Side-chain changes in a minibinder against a Planctomycetota response regulator

The target is a response regulator from Planctomycetota, possibly a single domain of it: MLAKQAAMSRRGTVLLVDDNELFRESLADLLALEGAEICEAANGREALEKAKSRALDLAVLDLNLPDTTGVKVYSEIVRVQPTPCIFMTAEAEAALVDEAFELHPLELLRKPFEIGVFRDLVRRVLFGK

The starting minibinder is: SLRKAKKEANDREFGNLYAKRLAERLLRRLAAGEGAEEGETEEEALERAIQNVKDEGHLDAFQMEVFAKRARELVREAQ

Here is the predicted structure of the unmutated complex.
Amino acid sequence: MLAKQAAMSRRGTVLLVDDNELFRESLADLLALEGAEICEAANGREALEKAKSRALDLAVLDLNLPDTTGVKVYSEIVRVQPTPCIFMTAEAEAALVDEAFELHPLELLRKPFEIGVFRDLVRRVLFGK
Amino acid sequence: SLRKAKKEANDREFGNLYAKRLAERLLRRLAAGEGAEEGETEEEALERAIQNVKDEGHLDAFQMEVFAKRARELVREAQ
């Protein structure tokens, strides 16, 4: 009984970092419908503040942010807590992509990506499905 | 195979939902006056915003069509 109730009450927490508010909020809505708990950030500084204040189960990071790169943000997140990540990018220089892969992300998704593929990946990470 | 076809149909449905949700959020922003330019009609503001979303590359061509159709429907319904 207690284990079932604890499992039903737990949500996987995703940090979602992208400076495009319309895209980010819309994607967060879809993940919330899947049962995820979403922390949103518009830039690297906000992302790190939230990583220091909350336990995270997944980080989803745009590689290009207004104040820094997703690679630098993720490097700092893992110093605070171990967290798997998914990187997103619309455009990225080859060097930045190479740096991203050296951090061993679960996936690097090029925009536009299929939202169903993204949903399935997040579901597998958070809920084992 | 059947499994592959079923997955592809499910992925397409989820992509359509995503595009429609993005259209709904766009409408809320337009209704709040975000990005409004002086002298623009509501229809002109909508079409400019749709073009901006297309140019930003967040949606593929199919999703973009679903998004634009939904956004235009929402504006007409708000009349």

All structures and outcomes below are computed predictions, and real binding may differ.

In the first design, Ala9Arg/Leu26Phe lowers predicted binding relative to the starting binder. Both changes enlarge side chains in binder helix 1, and one adds a positive charge. Neither binder is placed reliably on the target, so no contact explains the loss, and the starting sequence remains the best design so far.

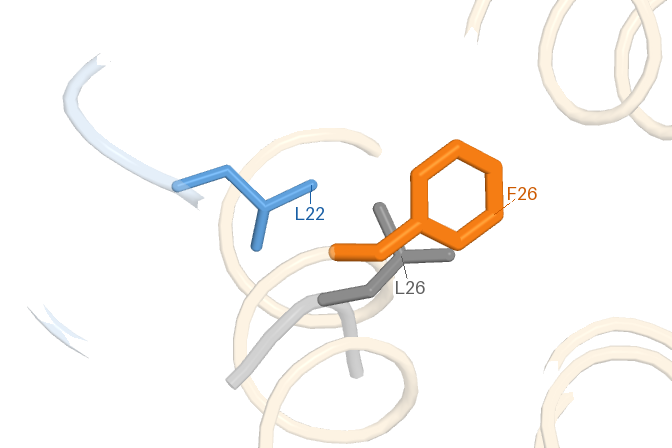
Binder Leu26Phe is shown with target Leu22, with the old side chain in gray, the new one in orange and the target in blue. Throughout, dashed lines are the polar contacts of just the one model drawn; the discussion ignores those that don't recur across predictions.

Against the best design so far, Phe14Pro/Ala45Glu/Gly57Asp/Asp60Asn ranks lower for predicted binding. The changes fall in helix 1, helix 2 and the following loop, and the binding mode is still uncertain. Proline removes an aromatic ring and may distort helix 1, but its effect cannot be separated from the others.

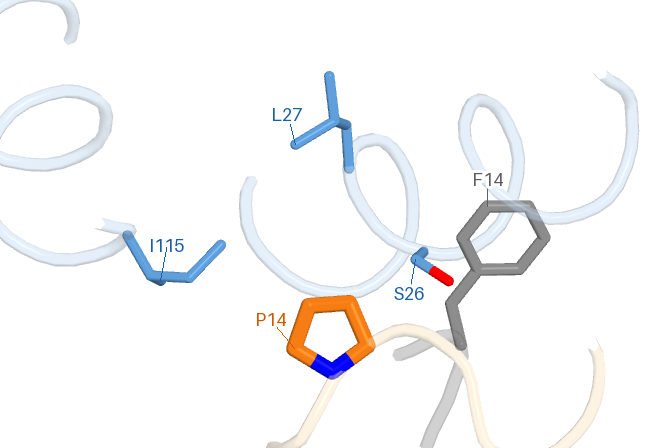
Phe14Pro is shown with target Ser26, Leu27 and Ile115, the old binder overlaid on the new pose.

With Leu26Phe/Glu42Ile, the computed affinity for the target falls. Helix 1 gains an aromatic ring, while helix 2 trades an acid for a branched hydrophobic side chain. The added nonpolar surface produces no well-defined interface.

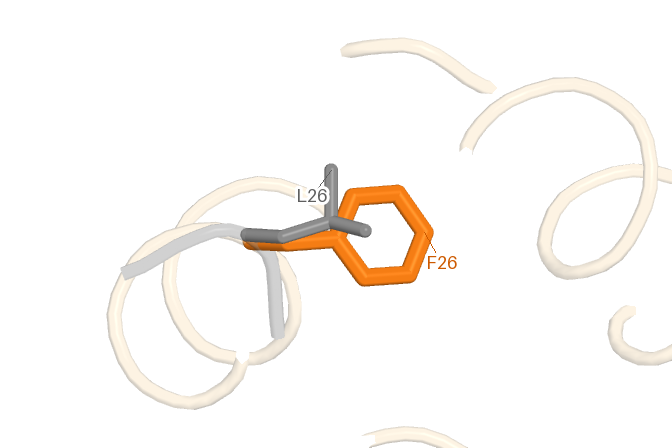
Leu26Phe is shown with the old binder overlaid on the new pose and no target residue near enough to draw.

Under Tyr18Leu/Leu22Gly/Glu56Asn/Asp60Glu, the interface is expected to weaken. Binder helix 1 loses a ring at position 18 and its whole side chain at 22, helix 2 loses a charge, and a loop acid lengthens. Glycine may loosen the helix, although there are no dependable contacts to identify the cause.

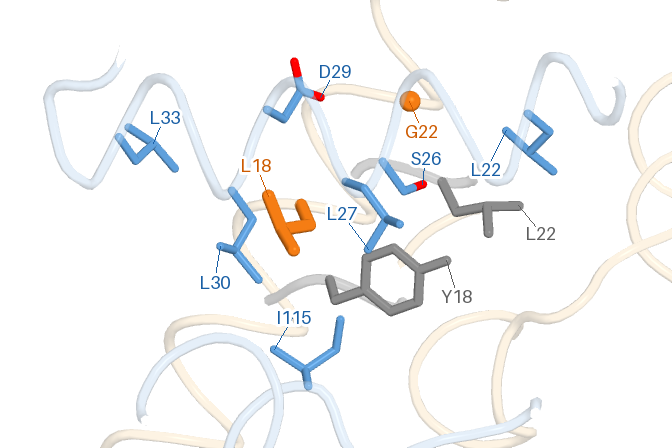
Binder Tyr18Leu/Leu22Gly is shown with target residues including Leu22, Ser26, Leu30 and Ile115.

For Asp11Glu/Phe14Glu/Glu38Asp/Glu56His, modelled binding is weaker than that of the best design so far. Two changes only alter the length of an acid, and histidine replaces another acid in helix 2. The sharpest chemical change, from a hydrophobic ring to a carboxylate at position 14, is a plausible cause, but the complex remains unresolved.

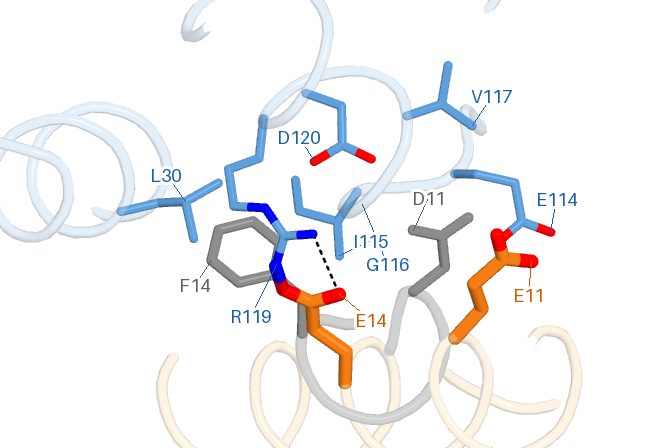
Asp11Glu/Phe14Glu is shown with target residues including Leu30, Ile115, Arg119 and Asp120.

In the next design, Tyr18Lys/Leu59Phe reduces the binder's predicted hold on the target. A flexible, charged side chain replaces a ring in helix 1, and a loop leucine becomes aromatic. With no settled placement, the loss cannot be traced to either site.

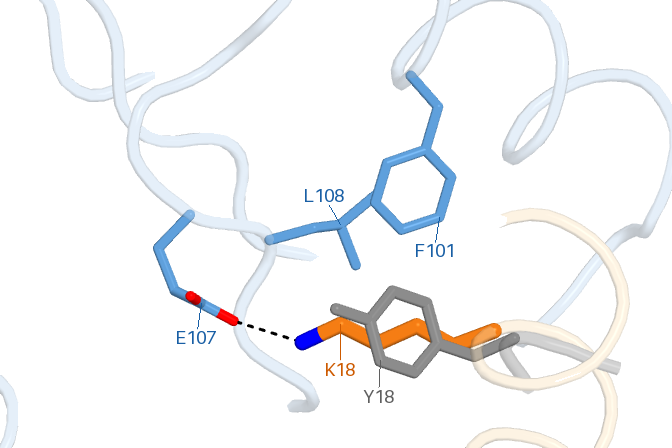
Tyr18Lys is shown with target Phe101, Glu107 and Leu108, the old binder overlaid on the new pose.

Compared with the best design so far, Arg25Ser/Arg29Val ranks lower for computed binding. Helix 1 loses two long, positive side chains in favor of residues less inclined to form a helix. Weaker attraction to target acids or a less stable helix could contribute, though neither is established.

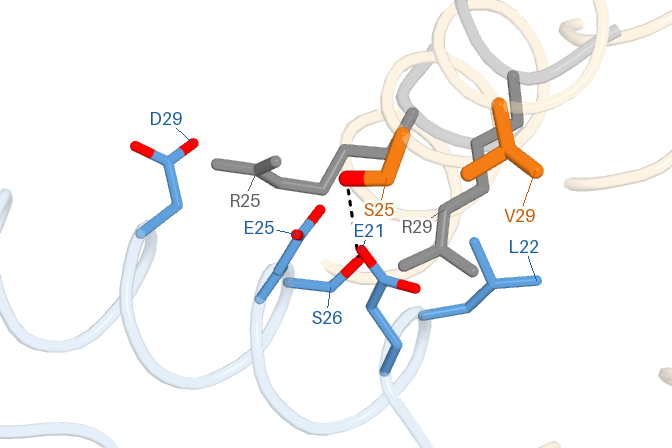
Arg25Ser/Arg29Val is shown with target Glu21, Leu22, Glu25, Ser26 and Asp29.

With Asp11Glu/Tyr18Glu, predicted affinity drops. Both changes lie in helix 1, and the binder again has no reliable position. Designs with leucine, lysine and glutamate at position 18 have all lost ground, which suggests that the tyrosine is useful, although each carries other changes.

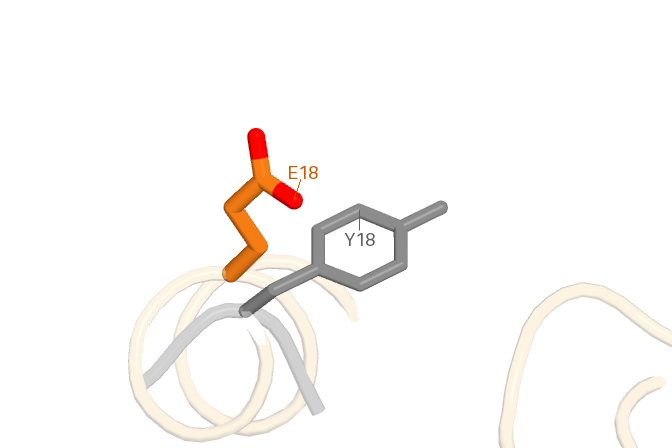
Tyr18Glu is shown with the old binder overlaid on the new pose and no target residue within drawing range.

Under Leu26Phe/Gln63Glu, the modelled interface becomes weaker. The phenylalanine in helix 1 is paired here with a new negative charge in helix 3. The docking is too uncertain to explain the result.

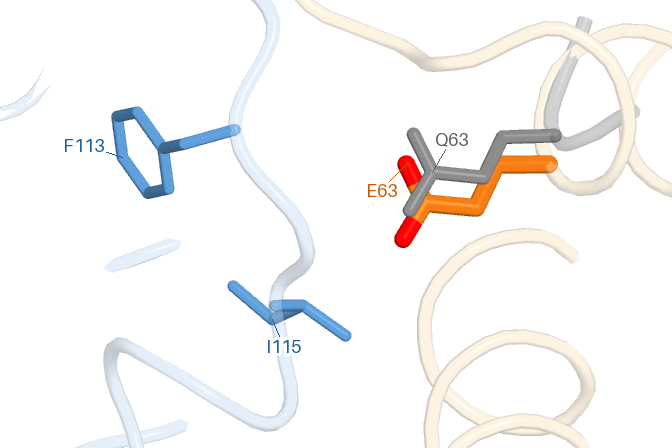
Gln63Glu is shown with target Phe113 and Ile115.

For Arg21Tyr/Asp60Glu, predicted binding is weaker than that of the starting sequence, which is still the best design so far. Tyrosine removes a positive charge from helix 1 that could pair with an acid, and glutamate extends a loop side chain. No trustworthy contacts distinguish their effects.

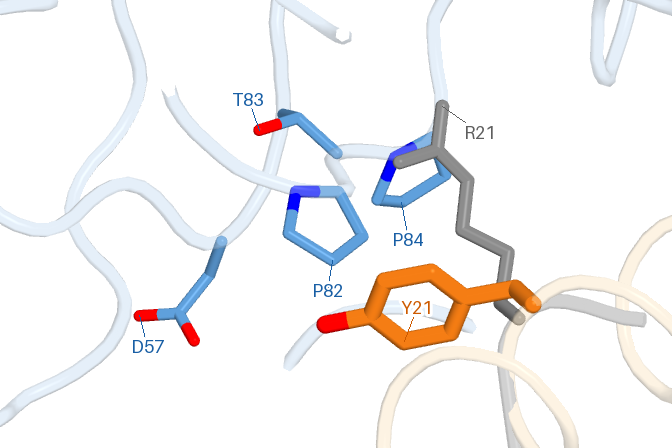
Arg21Tyr is shown with target Asp57, Pro82, Thr83 and Pro84, the old binder overlaid on the new pose.

In the following design, Phe14Tyr/Ala71Leu strengthens predicted binding. The binder now takes a defined position. Tyr14 in helix 1 rests against target Leu30, Ile115 and Arg119 and forms a hydrogen bond to the backbone of Leu30, as suits a ring with a polar tip. Leu71 in helix 3 makes no lasting contact with the target, but it could act through the binder's fold, so neither change earns the credit alone. Both are carried forward.

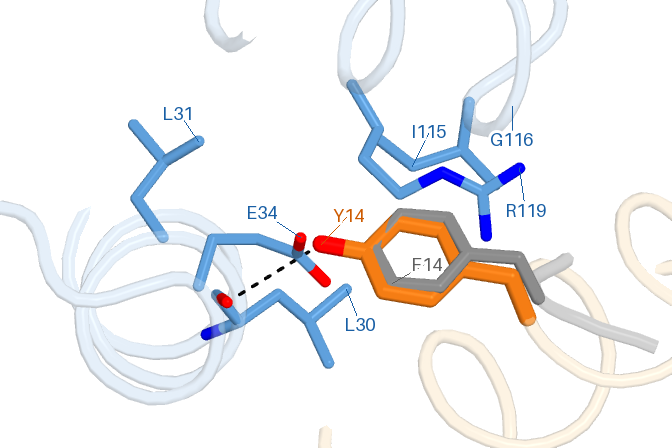
Phe14Tyr is shown with target residues including Leu30, Ile115 and Arg119.

Against this new best design, Gly57Leu/Asp60Arg ranks far lower for predicted binding. Beforehand, Gly57 in the binder loop grazes target Lys111 and Pro112, while binder Asp60 lies against target Pro112, close to the like charge of Glu114. Arginine might be expected to relieve that repulsion, yet the defined placement is lost. One possibility is that the loop needs the small size or backbone freedom of glycine.

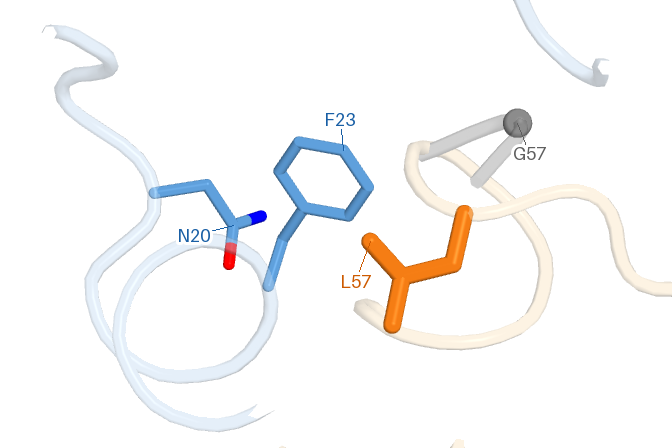
Gly57Leu is shown with target Asn20 and Phe23.

With Leu17His/Arg29Tyr, computed affinity falls sharply. In the best design so far, these helix 1 residues both meet target leucines, Leu17 touching Leu30 and Arg29 touching Leu22. The variant no longer docks reliably. Polar histidine may suit the nonpolar contact poorly, and tyrosine may fit less readily than flexible arginine.

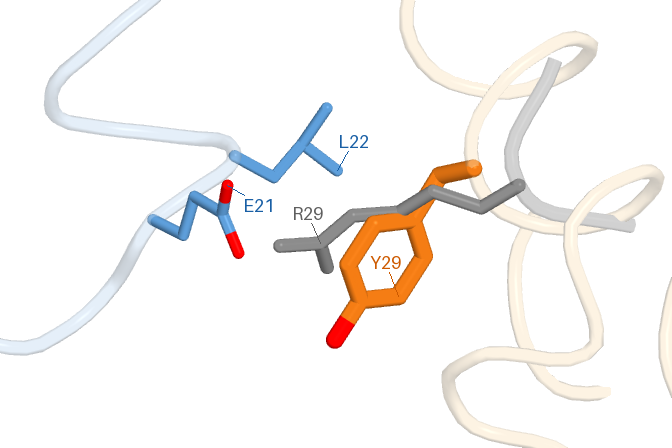
Arg29Tyr is shown with target Glu21 and Leu22.

Under Gly57Ser/Asp60Glu, the interface is predicted to become weaker. Even these mild changes to the loop beside target Lys111 and Pro112 leave the binding mode uncertain. The loss is smaller than with leucine and arginine at the same sites, consistent with a loop sensitive to bulk or charge, but the two positions are again changed together.

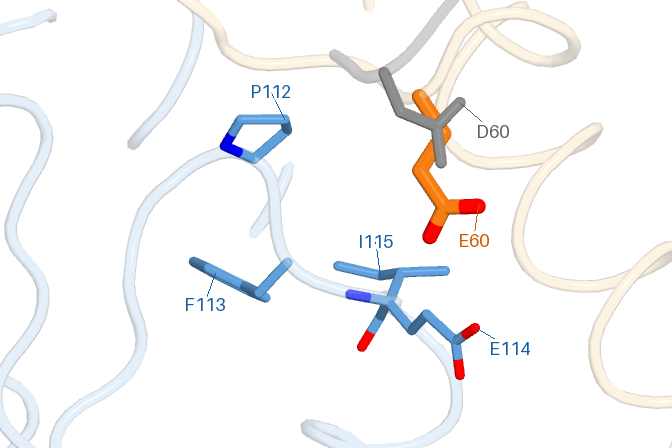
Asp60Glu is shown with target Pro112, Phe113, Glu114 and Ile115.

For Tyr14Gln/Leu22Phe/Arg29Tyr/His58Arg, modelled binding is far weaker than that of the best design so far. The changes remove the ring that meets target Leu30 and Ile115 and put aromatic bulk at two binder positions touching target Leu22. They also replace loop residue His58, which hydrogen-bonds to target Asn20 and lies against Phe23 and Lys111. No clear complex remains, and any of these disruptions could be responsible.

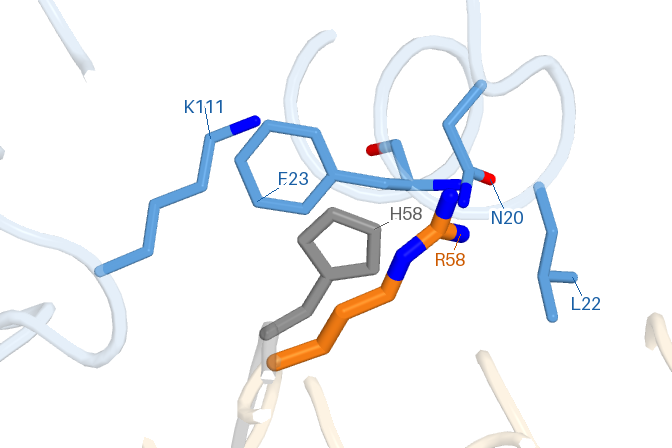
His58Arg is shown with target Asn20, Leu22, Phe23 and Lys111, the variant overlaid on the earlier pose.

In the next design, Tyr14Phe/Glu24Lys makes predicted binding far stronger, and both changes are kept. Position 14 gives up its hydrogen bond to target Leu30, and the binder shifts so that Phe14 sits among target Phe23, Ser26, Leu27 and Ile115, a mostly nonpolar site that plausibly suits a ring without a hydroxyl. Binder Lys6 takes over from Lys7 in a salt bridge with target Asp120, while binder Lys7 and Asn10 meet target Glu114 and Gly116, respectively. Binder Asp11 is no longer close to the like charge of Asp120, and binder Tyr18 leaves target Leu30.

Position 24 in helix 1 has no persistent target contact before or after. However, the poorly placed starting binder also has Phe14 and differs from this design only at positions 24 and 71. The ring therefore seems to need indirect help that the contacts do not explain.

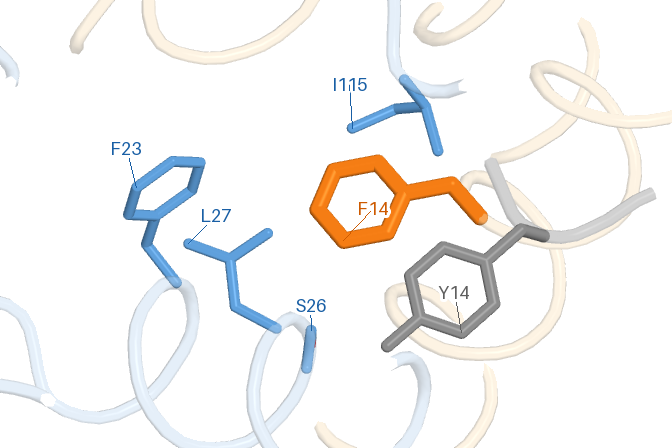
Tyr14Phe is shown with target Phe23, Ser26, Leu27 and Ile115, the old binder overlaid on the new pose.

Relative to the best design so far, Leu17Lys/Arg21Phe ranks far lower for computed binding. Before the change, binder Leu17 lies against target Asp29, Leu30 and Leu33, and binder Arg21 forms salt bridges with target Glu25 and Asp29. Afterward the placement is unreliable. The likely problem is a reversal of chemistry along helix 1, with a charge facing leucines and a nonpolar ring facing acids.

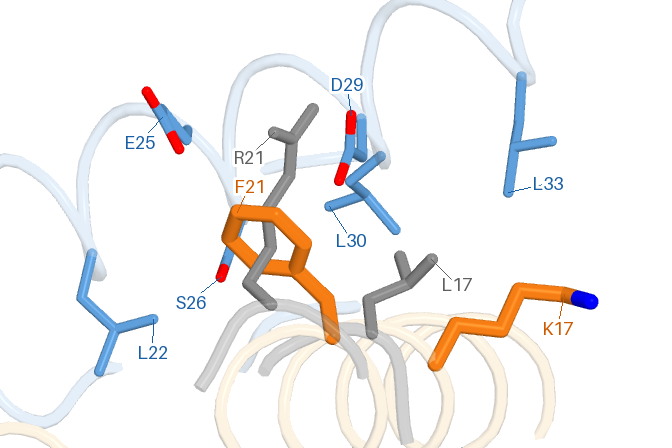
Leu17Lys/Arg21Phe is shown with target residues including Glu25, Asp29, Leu30 and Leu33, the variant overlaid on the earlier pose.

With Phe14Arg/Tyr18Leu, predicted affinity falls steeply. Arg14 leaves the nonpolar site to form a salt bridge with target Asp120, which also brings it against the like charge of target Arg119. Where binder Tyr18 covers target Leu22, Phe23 and Ser26, leucine reaches only Ser26. The binder shifts, its Lys7 replaces Lys6 at Asp120, and its Asn10 loses target Gly116. New contacts from binder Arg21 and Arg25 to target acids apparently cannot make up for the lost aromatic packing.

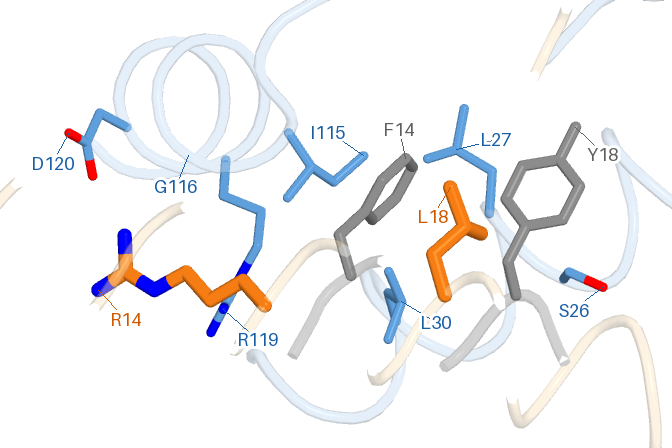
Phe14Arg/Tyr18Leu is shown with target residues including Ser26, Arg119 and Asp120, the old binder overlaid on the new pose.

Under Ala9Arg/Phe14Trp/Leu26Phe/Leu71Ala, the interface is expected to become stronger. Trp14 meets the same target residues as phenylalanine, namely Phe23, Ser26, Leu27 and Ile115, and its larger ring may fill the site more completely. Binder positions 9 and 26 in helix 1 and 71 in helix 3 have no consistent target contact in either form, though indirect effects cannot be excluded. All four changes are kept, including Leu26Phe, which also appears in three losing designs and whose own effect remains unknown.

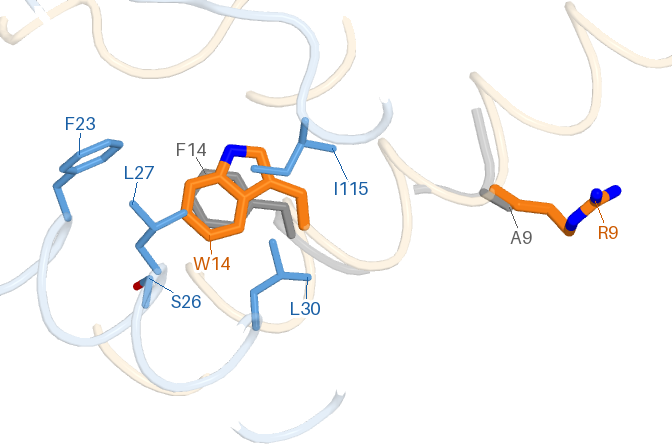
Ala9Arg/Phe14Trp is shown with target Phe23, Ser26, Leu27, Leu30 and Ile115.

This design is the best overall, with a well-defined interface and far stronger predicted binding than the start. Its net changes are Ala9Arg/Phe14Trp/Glu24Lys/Leu26Phe, giving the sequence: SLRKAKKERNDREWGNLYAKRLAKRFLRRLAAGEGAEEGETEEEALERAIQNVKDEGHLDAFQMEVFAKRARELVREAQ

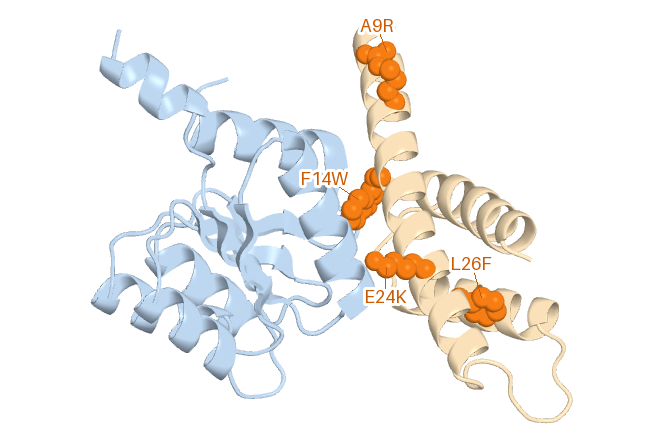
The final complex is shown with the target in pale blue, the binder in pale orange and side chains that differ from the start as orange spheres.

The predictions favor a binder that presents one face of helix 1, with a hydrophobic center and charged ends. At the center, position 14 does best with tryptophan or phenylalanine against target Phe23, Ser26, Leu27 and Ile115. Around it, the favored residues are tyrosine at 18 over target Leu22 and Phe23, leucine at 17 against target Leu30 and Leu33, and leucine at 22 against target Leu22.

Toward one end, binder Arg21 pairs with target Glu25 and Asp29, and binder Arg25 with target Glu21. Toward the other, binder Lys6 pairs with target Asp120, while binder Glu13 and Asn10 engage target Arg119. A second patch adds a hydrogen bond from binder Glu56 to target Asn20, with loop residue His58 against target Phe23 and Lys111 and loop residue Asp60 against target Pro112.

The predictions disfavor proline, glutamine or a charge at binder position 14, polar side chains at 17, loss of the ring at 18, loss of the positive charge at 21, and changes to the loop from Gly57 to Asp60. Because every design combines several changes, these preferences are inferences, and positions away from the interface also appear to influence how well the binder settles on the target.